# Substitutions in a minibinder against a Prevotella DNA alkylation repair enzyme

The starting design was a 65-residue minibinder that laid two helices against its target, a DNA alkylation repair enzyme from Prevotella. All structures and binding outcomes described here were computed, and none was measured.

Target sequence: MDLRSRLAKRIYREEVKQLASMAQSSFNDREFDEFFQLLYDEETRVSENVAWIMSCFNKDGRKRLINKKHLIIAEVMNTSSTTKARLLLTTLLRQPFSKEEITTPFLDFCLDNITNIAQPVAIKSLSIYVSYQQCRFFPELLQELEAILHTYDGIPLSPGMKCARTKVLQAIKKSKKKSIQQ

Starting binder sequence: NIIAEMINIVDREIAATMRAISKVQELDEEDPDNEELEELDDELWEIFVILLGIYMRLQKIYRAQ

Predicted structure:
Amino acid sequence: MDLRSRLAKRIYREEVKQLASMAQSSFNDREFDEFFQLLYDEETRVSENVAWIMSCFNKDGRKRLINKKHLIIAEVMNTSSTTKARLLLTTLLRQPFSKEEITTPFLDFCLDNITNIAQPVAIKSLSIYVSYQQCRFFPELLQELEAILHTYDGIPLSPGMKCARTKVLQAIKKSKKKSIQQ
Amino acid sequence: NIIAEMINIVDREIAATMRAISKVQELDEEDPDNEELEELDDELWEIFVILLGIYMRLQKIYRAQ
């Protein structure tokens, strides 16, 4: 059974790990590019399974995604599948952002997600983390993110939202202390 | 509501997993050649992905009621 035909069906955690191992270690560049192209497949189960496999890549697999980060970003903003969105946001969170990779459209997408009541909590929480990964290079953007997170002051949050908000606010505070001490 | 209770339970596990990931990353910065920490990080991220999937499925069930 070819790869696309297998991904069109239900797969399980052990098979995701096997497919991630194949894609990160065994595929040549052409095979890897063919695998990556299935992220755009019209069959939702195929594209979601590709996103799941990529989210499970180890360090070596994540290196193979470096030159594809801009494509992953575009697909996060384009997809109507919340499953695909959370898997791709997780994949991006495991990829460090460089200062040069930060673009206004994706940053605004992440920041807007944080306060959009129509978004699932998983998307909001991931967006807090990914927003910090982008904002950390620019004090004015950190101030904007901090202000957005403070709109939740006194509001009960789910544990996942609370965890994300607390961790990022602590990271912003730590960044300010390092700046002052230097 | 039972589904809402399950959602809260899974959400707490997600939060705990992310805290563990953060602690492993702090240790990895201090000991970057430690292969056991790298494996632990990979395993925690796999758990995180699974828990998010369960969470989203529970929300779908809850909203269908």

Binder helix 1 ran along the target's Ser158, Pro159, Gly160, Cys163 and Lys167. The acidic beginning of helix 2 formed salt bridges with target Lys17, Lys59, Arg62 and Arg94. Farther along, binder Trp45 and Phe48 rested around target Thr90, and binder Tyr55 and Met56 reached the target stretch from Pro120 to Ala122.

Each variant was built on and compared with the reference, the best design up to that point.

## L52T

Binder Leu52, in helix 2, lay against target Arg86 and Ala122. With threonine in its place, the modelled interface improved. Thr52 stayed against Arg86 and also hydrogen-bonded to it, suggesting that a small polar side chain suited this charged neighbour better than a purely nonpolar one. L52T was carried forward.

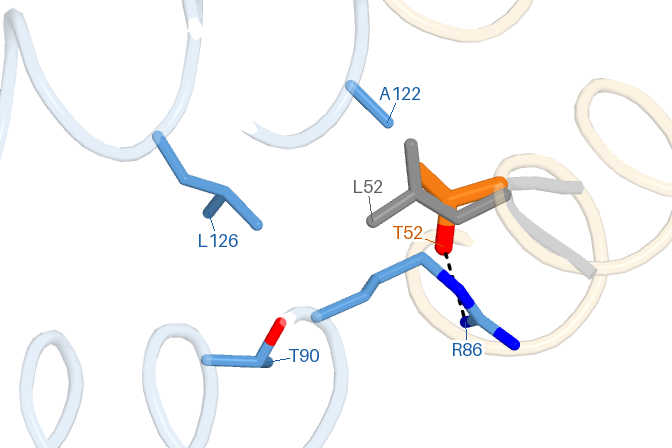
L52T, with the old side chain in gray, the new one in orange, and target Arg86, Thr90, Ala122 and Leu126 in blue. In every panel, a dashed line is a polar contact in that particular model; the text goes by what most predictions agree on, which may be fewer bonds.

## E46W

Tryptophan replaced binder Glu46, the helix 2 residue that formed a salt bridge with target Lys17. Predicted binding was essentially unchanged. The ring spread over target Arg13, Val16, Lys17 and Cys56, while the salt bridge from binder Asp41 to target Arg94 disappeared. Added surface contact may have offset the lost charge pairing. The reference kept Glu46.

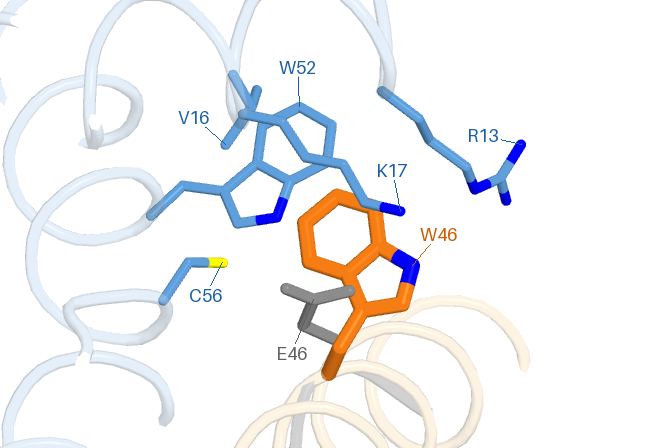
E46W beside target Arg13, Val16, Lys17, Trp52 and Cys56.

## V49N

Binder Val49, whose backbone in helix 2 hydrogen-bonded to target Arg86, became asparagine. The substitution was predicted to diminish binding. Asn49 retained the backbone bond and added a hydrogen bond to target Ser55, which perhaps did not repay the cost of taking an amide out of water. Valine stayed.

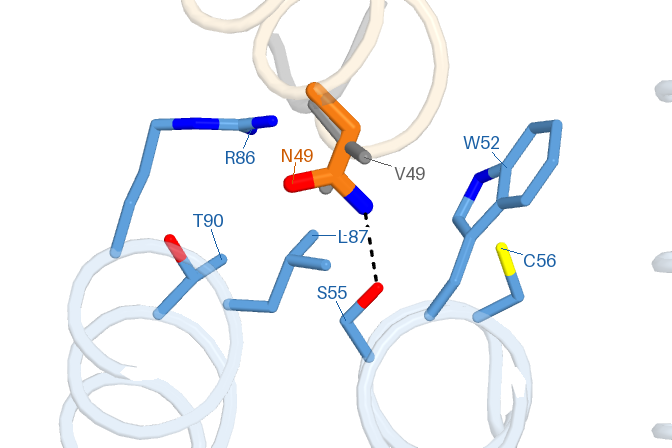
V49N among target Trp52, Ser55, Cys56, Arg86, Leu87 and Thr90.

## N8Y + Q59E

This variant altered opposite ends of the binder sequence: Asn8 in helix 1 grazed target Pro159, and Gln59 in helix 2 brushed target Pro120 and Val121. It was expected to be a stronger binder. Tyr8 settled against Pro159, whereas Glu59 remained in only light contact. Aromatic rings often pair well with proline, which offers a plausible explanation, but neither substitution was tested alone. Both entered the reference.

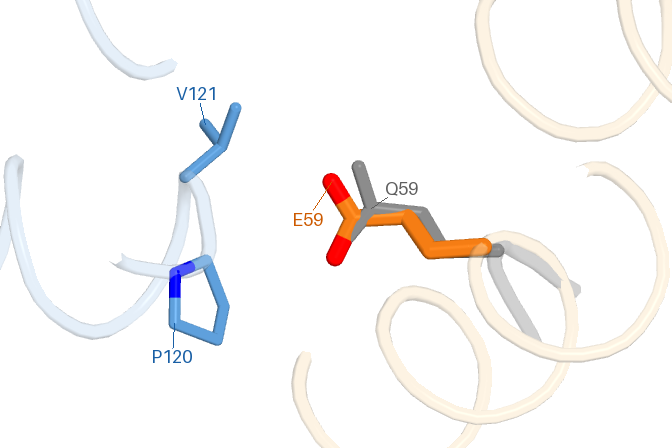
Q59E next to target Pro120 and Val121.

## D11T

In helix 1, binder Asp11 touched target Pro159 and hydrogen-bonded to Ser158 and the backbone of Gly160. When it became threonine, the modelled interface deteriorated sharply. Thr11 still met Pro159 but lost the hydrogen bonds, and new contacts from binder Tyr55 to target Val121 and Ala122 did not compensate. Threonine has a hydroxyl, but its branched shape may have kept that group from facing its partners. The variant was set aside.

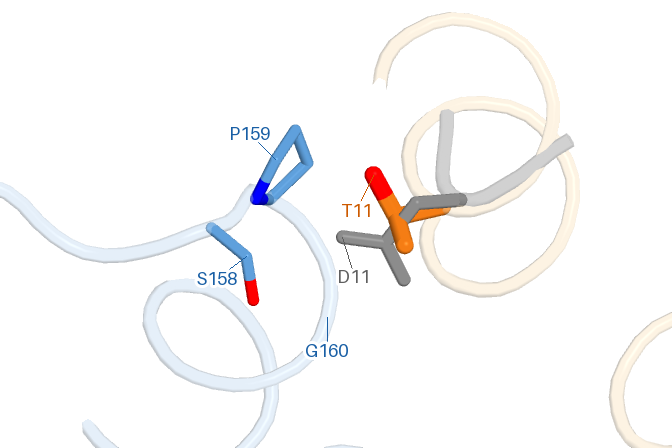
D11T at target Ser158, Pro159 and Gly160.

## T52L + G53A

Binder Thr52, hydrogen-bonded to target Arg86, was returned to leucine, and neighbouring Gly53, which scarcely reached that arginine, became alanine. Predicted binding was reduced. The new residues touched the target only lightly, and Arg86 lost its hydrogen bonds to binder position 52 and the Val49 backbone. Binder Met56 also came away from target Pro120. The result agreed with the earlier preference for threonine, although Ala53 may have contributed. Neither substitution was kept.

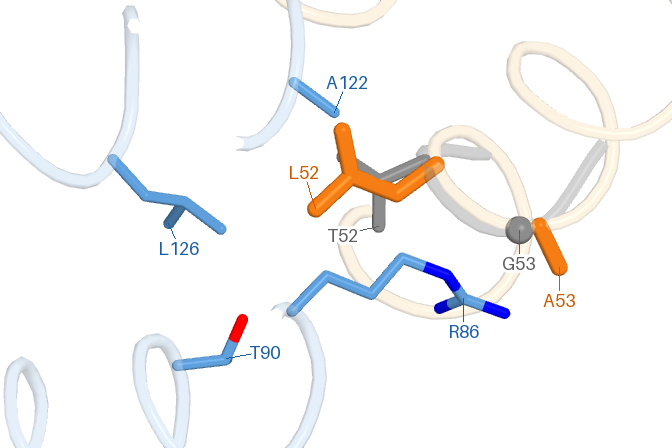
T52L + G53A facing target Arg86, Thr90, Ala122 and Leu126.

## D11S

Binder Asp11, the hydrogen-bond partner of target Ser158 and Gly160, was next changed to serine. By the model, this variant was more likely to bind. Ser11 preserved those bonds and the contact with target Pro159. The two residues that made the bonds thus fared much better than threonine, which did not. The contacts did not explain serine's advantage over aspartate, though a neutral group may be easier to bury. D11S joined the reference.

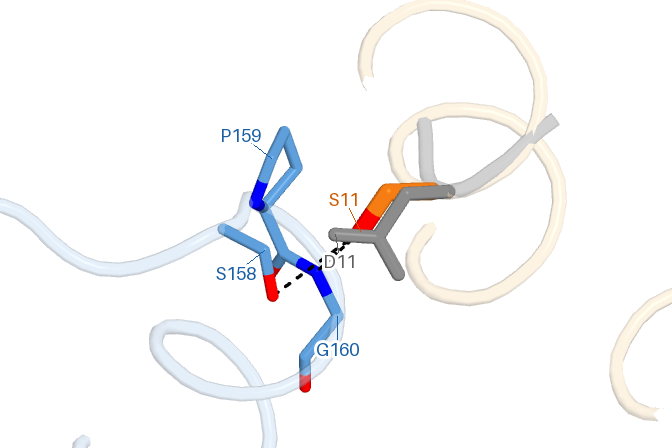
D11S alongside target Ser158, Pro159 and Gly160.

## A15S

Serine was substituted for binder Ala15, which sat in helix 1 against target Pro159 and Cys163. The result was expected to be a weaker binder. Ser15 held on to Cys163 but not Pro159, suggesting that a hydroxyl fitted poorly in this small nonpolar site. Binder Ser11 also lost its hydrogen bond to target Ser158, though that need not have caused the decline. Alanine was retained.

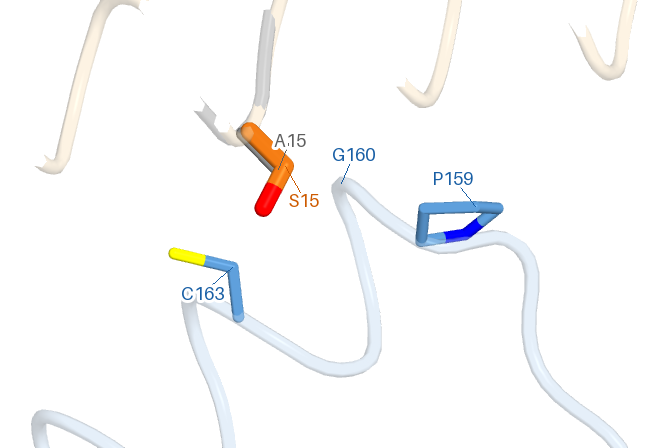
A15S near target Pro159, Gly160 and Cys163.

## R12V

Binder Arg12, another helix 1 residue leaning on target Pro159, was shortened to valine. The modelled interface neither improved nor deteriorated appreciably. Val12 also lay against the proline, so the contact probably did not depend on a positive charge. The reference stood.

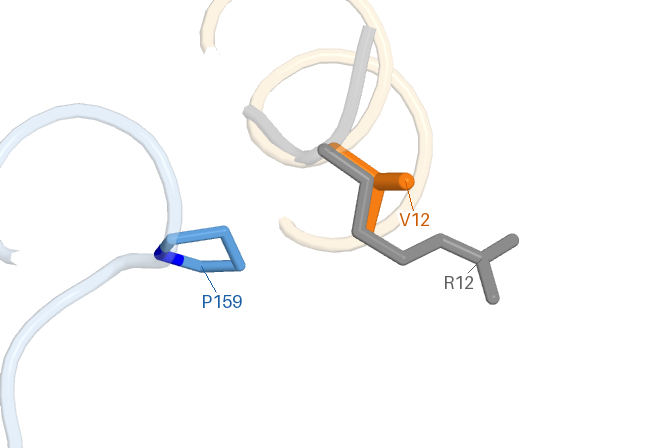
R12V with target Pro159.

## R19M

Methionine took the place of binder Arg19, which only skimmed target Cys163 from helix 1. This left predicted binding about the same. Met19 was similarly peripheral, which may explain the indifference. The salt bridge between binder Glu46 and target Lys17, which came and went among the models, reappeared. R19M was not adopted.

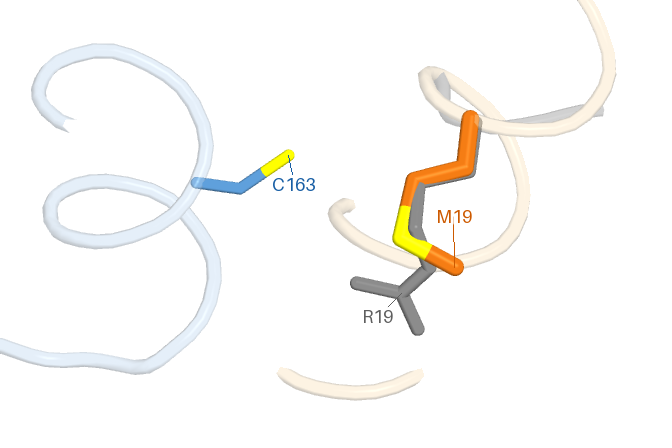
R19M and target Cys163.

## D42Y + V49Y

Two helix 2 residues of the binder became tyrosine. Asp42 had touched target Asn58 and formed salt bridges with Arg62 and Arg94, while Val49 had bonded through its backbone to target Arg86. Predicted binding was greatly reduced. The model could not place the binder reliably, so no new contacts could be read. Lost charge pairing, crowding by the large rings, or both may have been responsible, and the two substitutions could not be separated. Both were dropped.

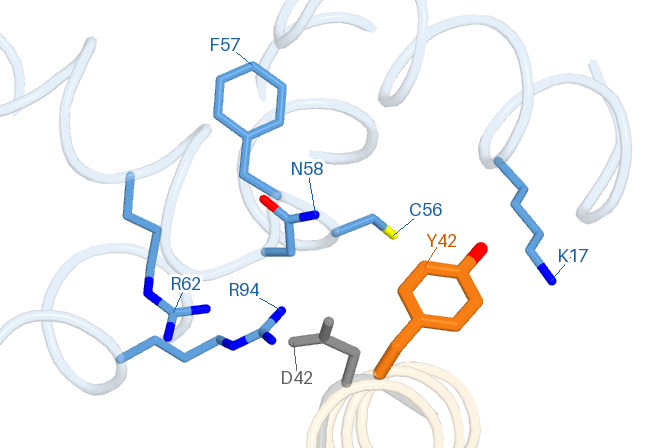
D42Y with target Lys17, Asn58, Arg62 and Arg94 among the residues drawn.

## R63F

Binder Arg63, near the end of helix 2, had no consistent partner on the target. Exchanging it for phenylalanine made the design about as likely to bind, by the model. Phe63 found no lasting contact either, presumably leaving the ring little to contribute. Arginine remained.

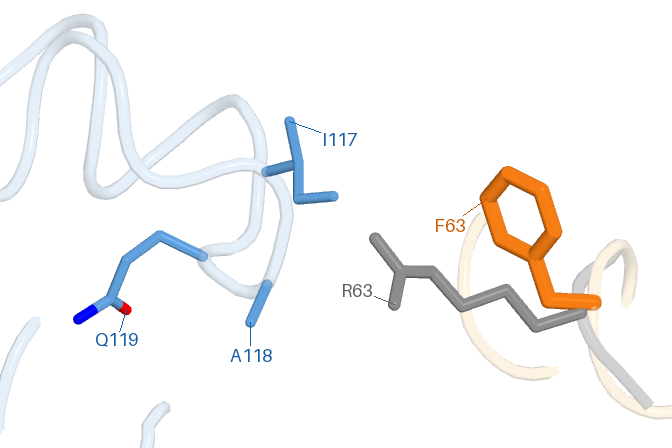
R63F shown with target Ile117, Ala118 and Gln119.

## K60S

Binder Lys60, in marginal contact with target Thr82 from helix 2, was trimmed to serine. The modelled interface held roughly steady. Ser60 made no persistent contact. Elsewhere, binder Met56 gained contact with target Thr83 and binder Glu59 with target Pro120, while binder Ser11 lost its bond to target Ser158. These shifts may have balanced out or mattered little. The reference kept Lys60.

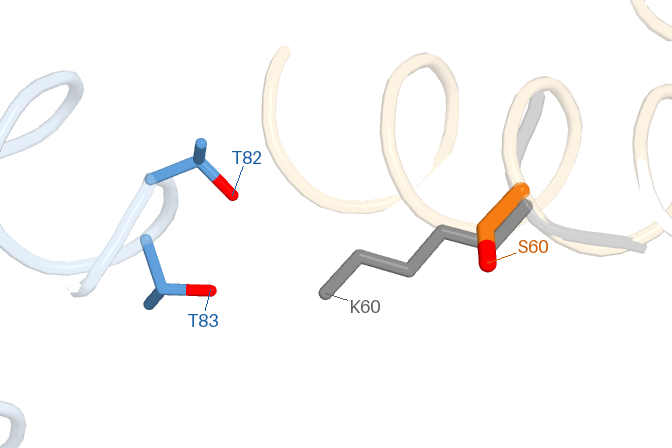
K60S with target Thr82 and Thr83.

## V24L + R63N

Binder Val24 in helix 1 and Arg63 in helix 2, neither of which engaged the target consistently, became leucine and asparagine. Predicted binding was effectively unchanged, probably because the new residues were equally detached. Binder Glu59 again met target Pro120, and the bond from binder Ser11 to target Ser158 again lapsed, suggesting that this bond was not essential by itself. The pair was not carried forward.

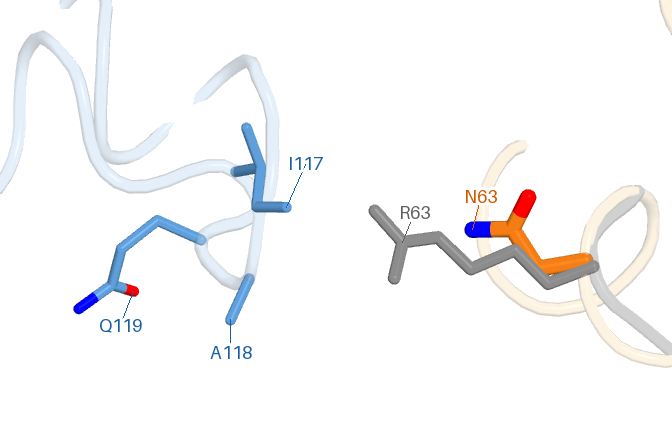
R63N shown with target Ile117, Ala118 and Gln119.

## Y55D

Binder Tyr55, whose ring rested on target Val121 from helix 2, became aspartate. The substitution was predicted to boost binding. Asp55 itself only brushed target Val121 and Ala122. However, binder Glu59 settled on target Pro120, binder Arg63 hydrogen-bonded to the backbone of target Ile117, and binder Glu46 regained its salt bridge with target Lys17.

Removing the bulky ring may have let the end of the helix seat more closely. A like-charge approach between binder Arg57 and target Arg10 also vanished, but it had done so in weaker variants too. This variant became the reference.

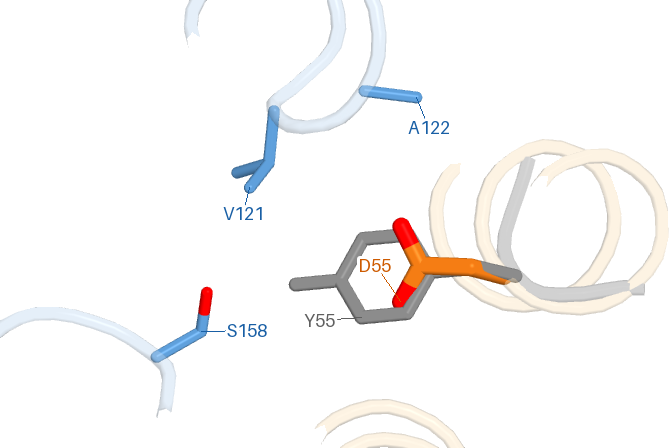
Y55D beside target Val121, Ala122 and Ser158.

## The best-ranked design

The best design of the series carried N8Y + D11S + L52T + Y55D + Q59E. It was expected to be a much stronger binder than the starting design, and its interface was modelled with confidence.

Final binder sequence: NIIAEMIYIVSREIAATMRAISKVQELDEEDPDNEELEELDDELWEIFVILTGIDMRLEKIYRAQ

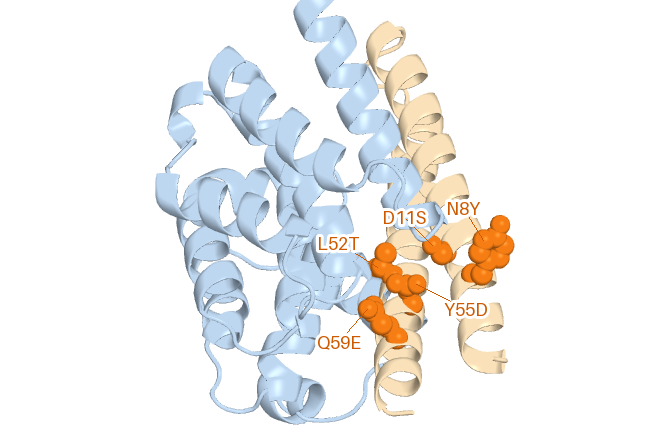
The whole final complex, with the target in pale blue, the binder in pale orange, and side chains that differ from the start as orange spheres.

## What the predictions favored

Around target Ser158 to Cys163, the predictions favored a small, unbranched hydrogen-bonding residue at binder position 11, with serine ahead of aspartate and threonine far behind. Binder position 15 did better with alanine than with serine. Binder Tyr8 covered target Pro159, although its benefit was seen only together with Glu59.

Near target Arg86, the models preferred threonine to leucine at binder position 52, but valine to asparagine at 49, so an extra hydrogen bond was no guarantee of a gain. Beside target Val121, they preferred aspartate to a bulky tyrosine at binder position 55.

Binder Met18, Trp45, Phe48, Ile50 and Met56 supplied nonpolar contact in both the starting and final designs, though none was varied. Acidic binder residues 33, 38, 41, 42 and 46 paired with the target's lysines and arginines, with Glu46 replaceable by tryptophan at no clear cost. The substitutions tried at binder positions 12, 19, 24, 60 and 63 made little difference. The binder changes to avoid, by these predictions, were V49N, A15S, T52L + G53A and, above all, D11T and D42Y + V49Y.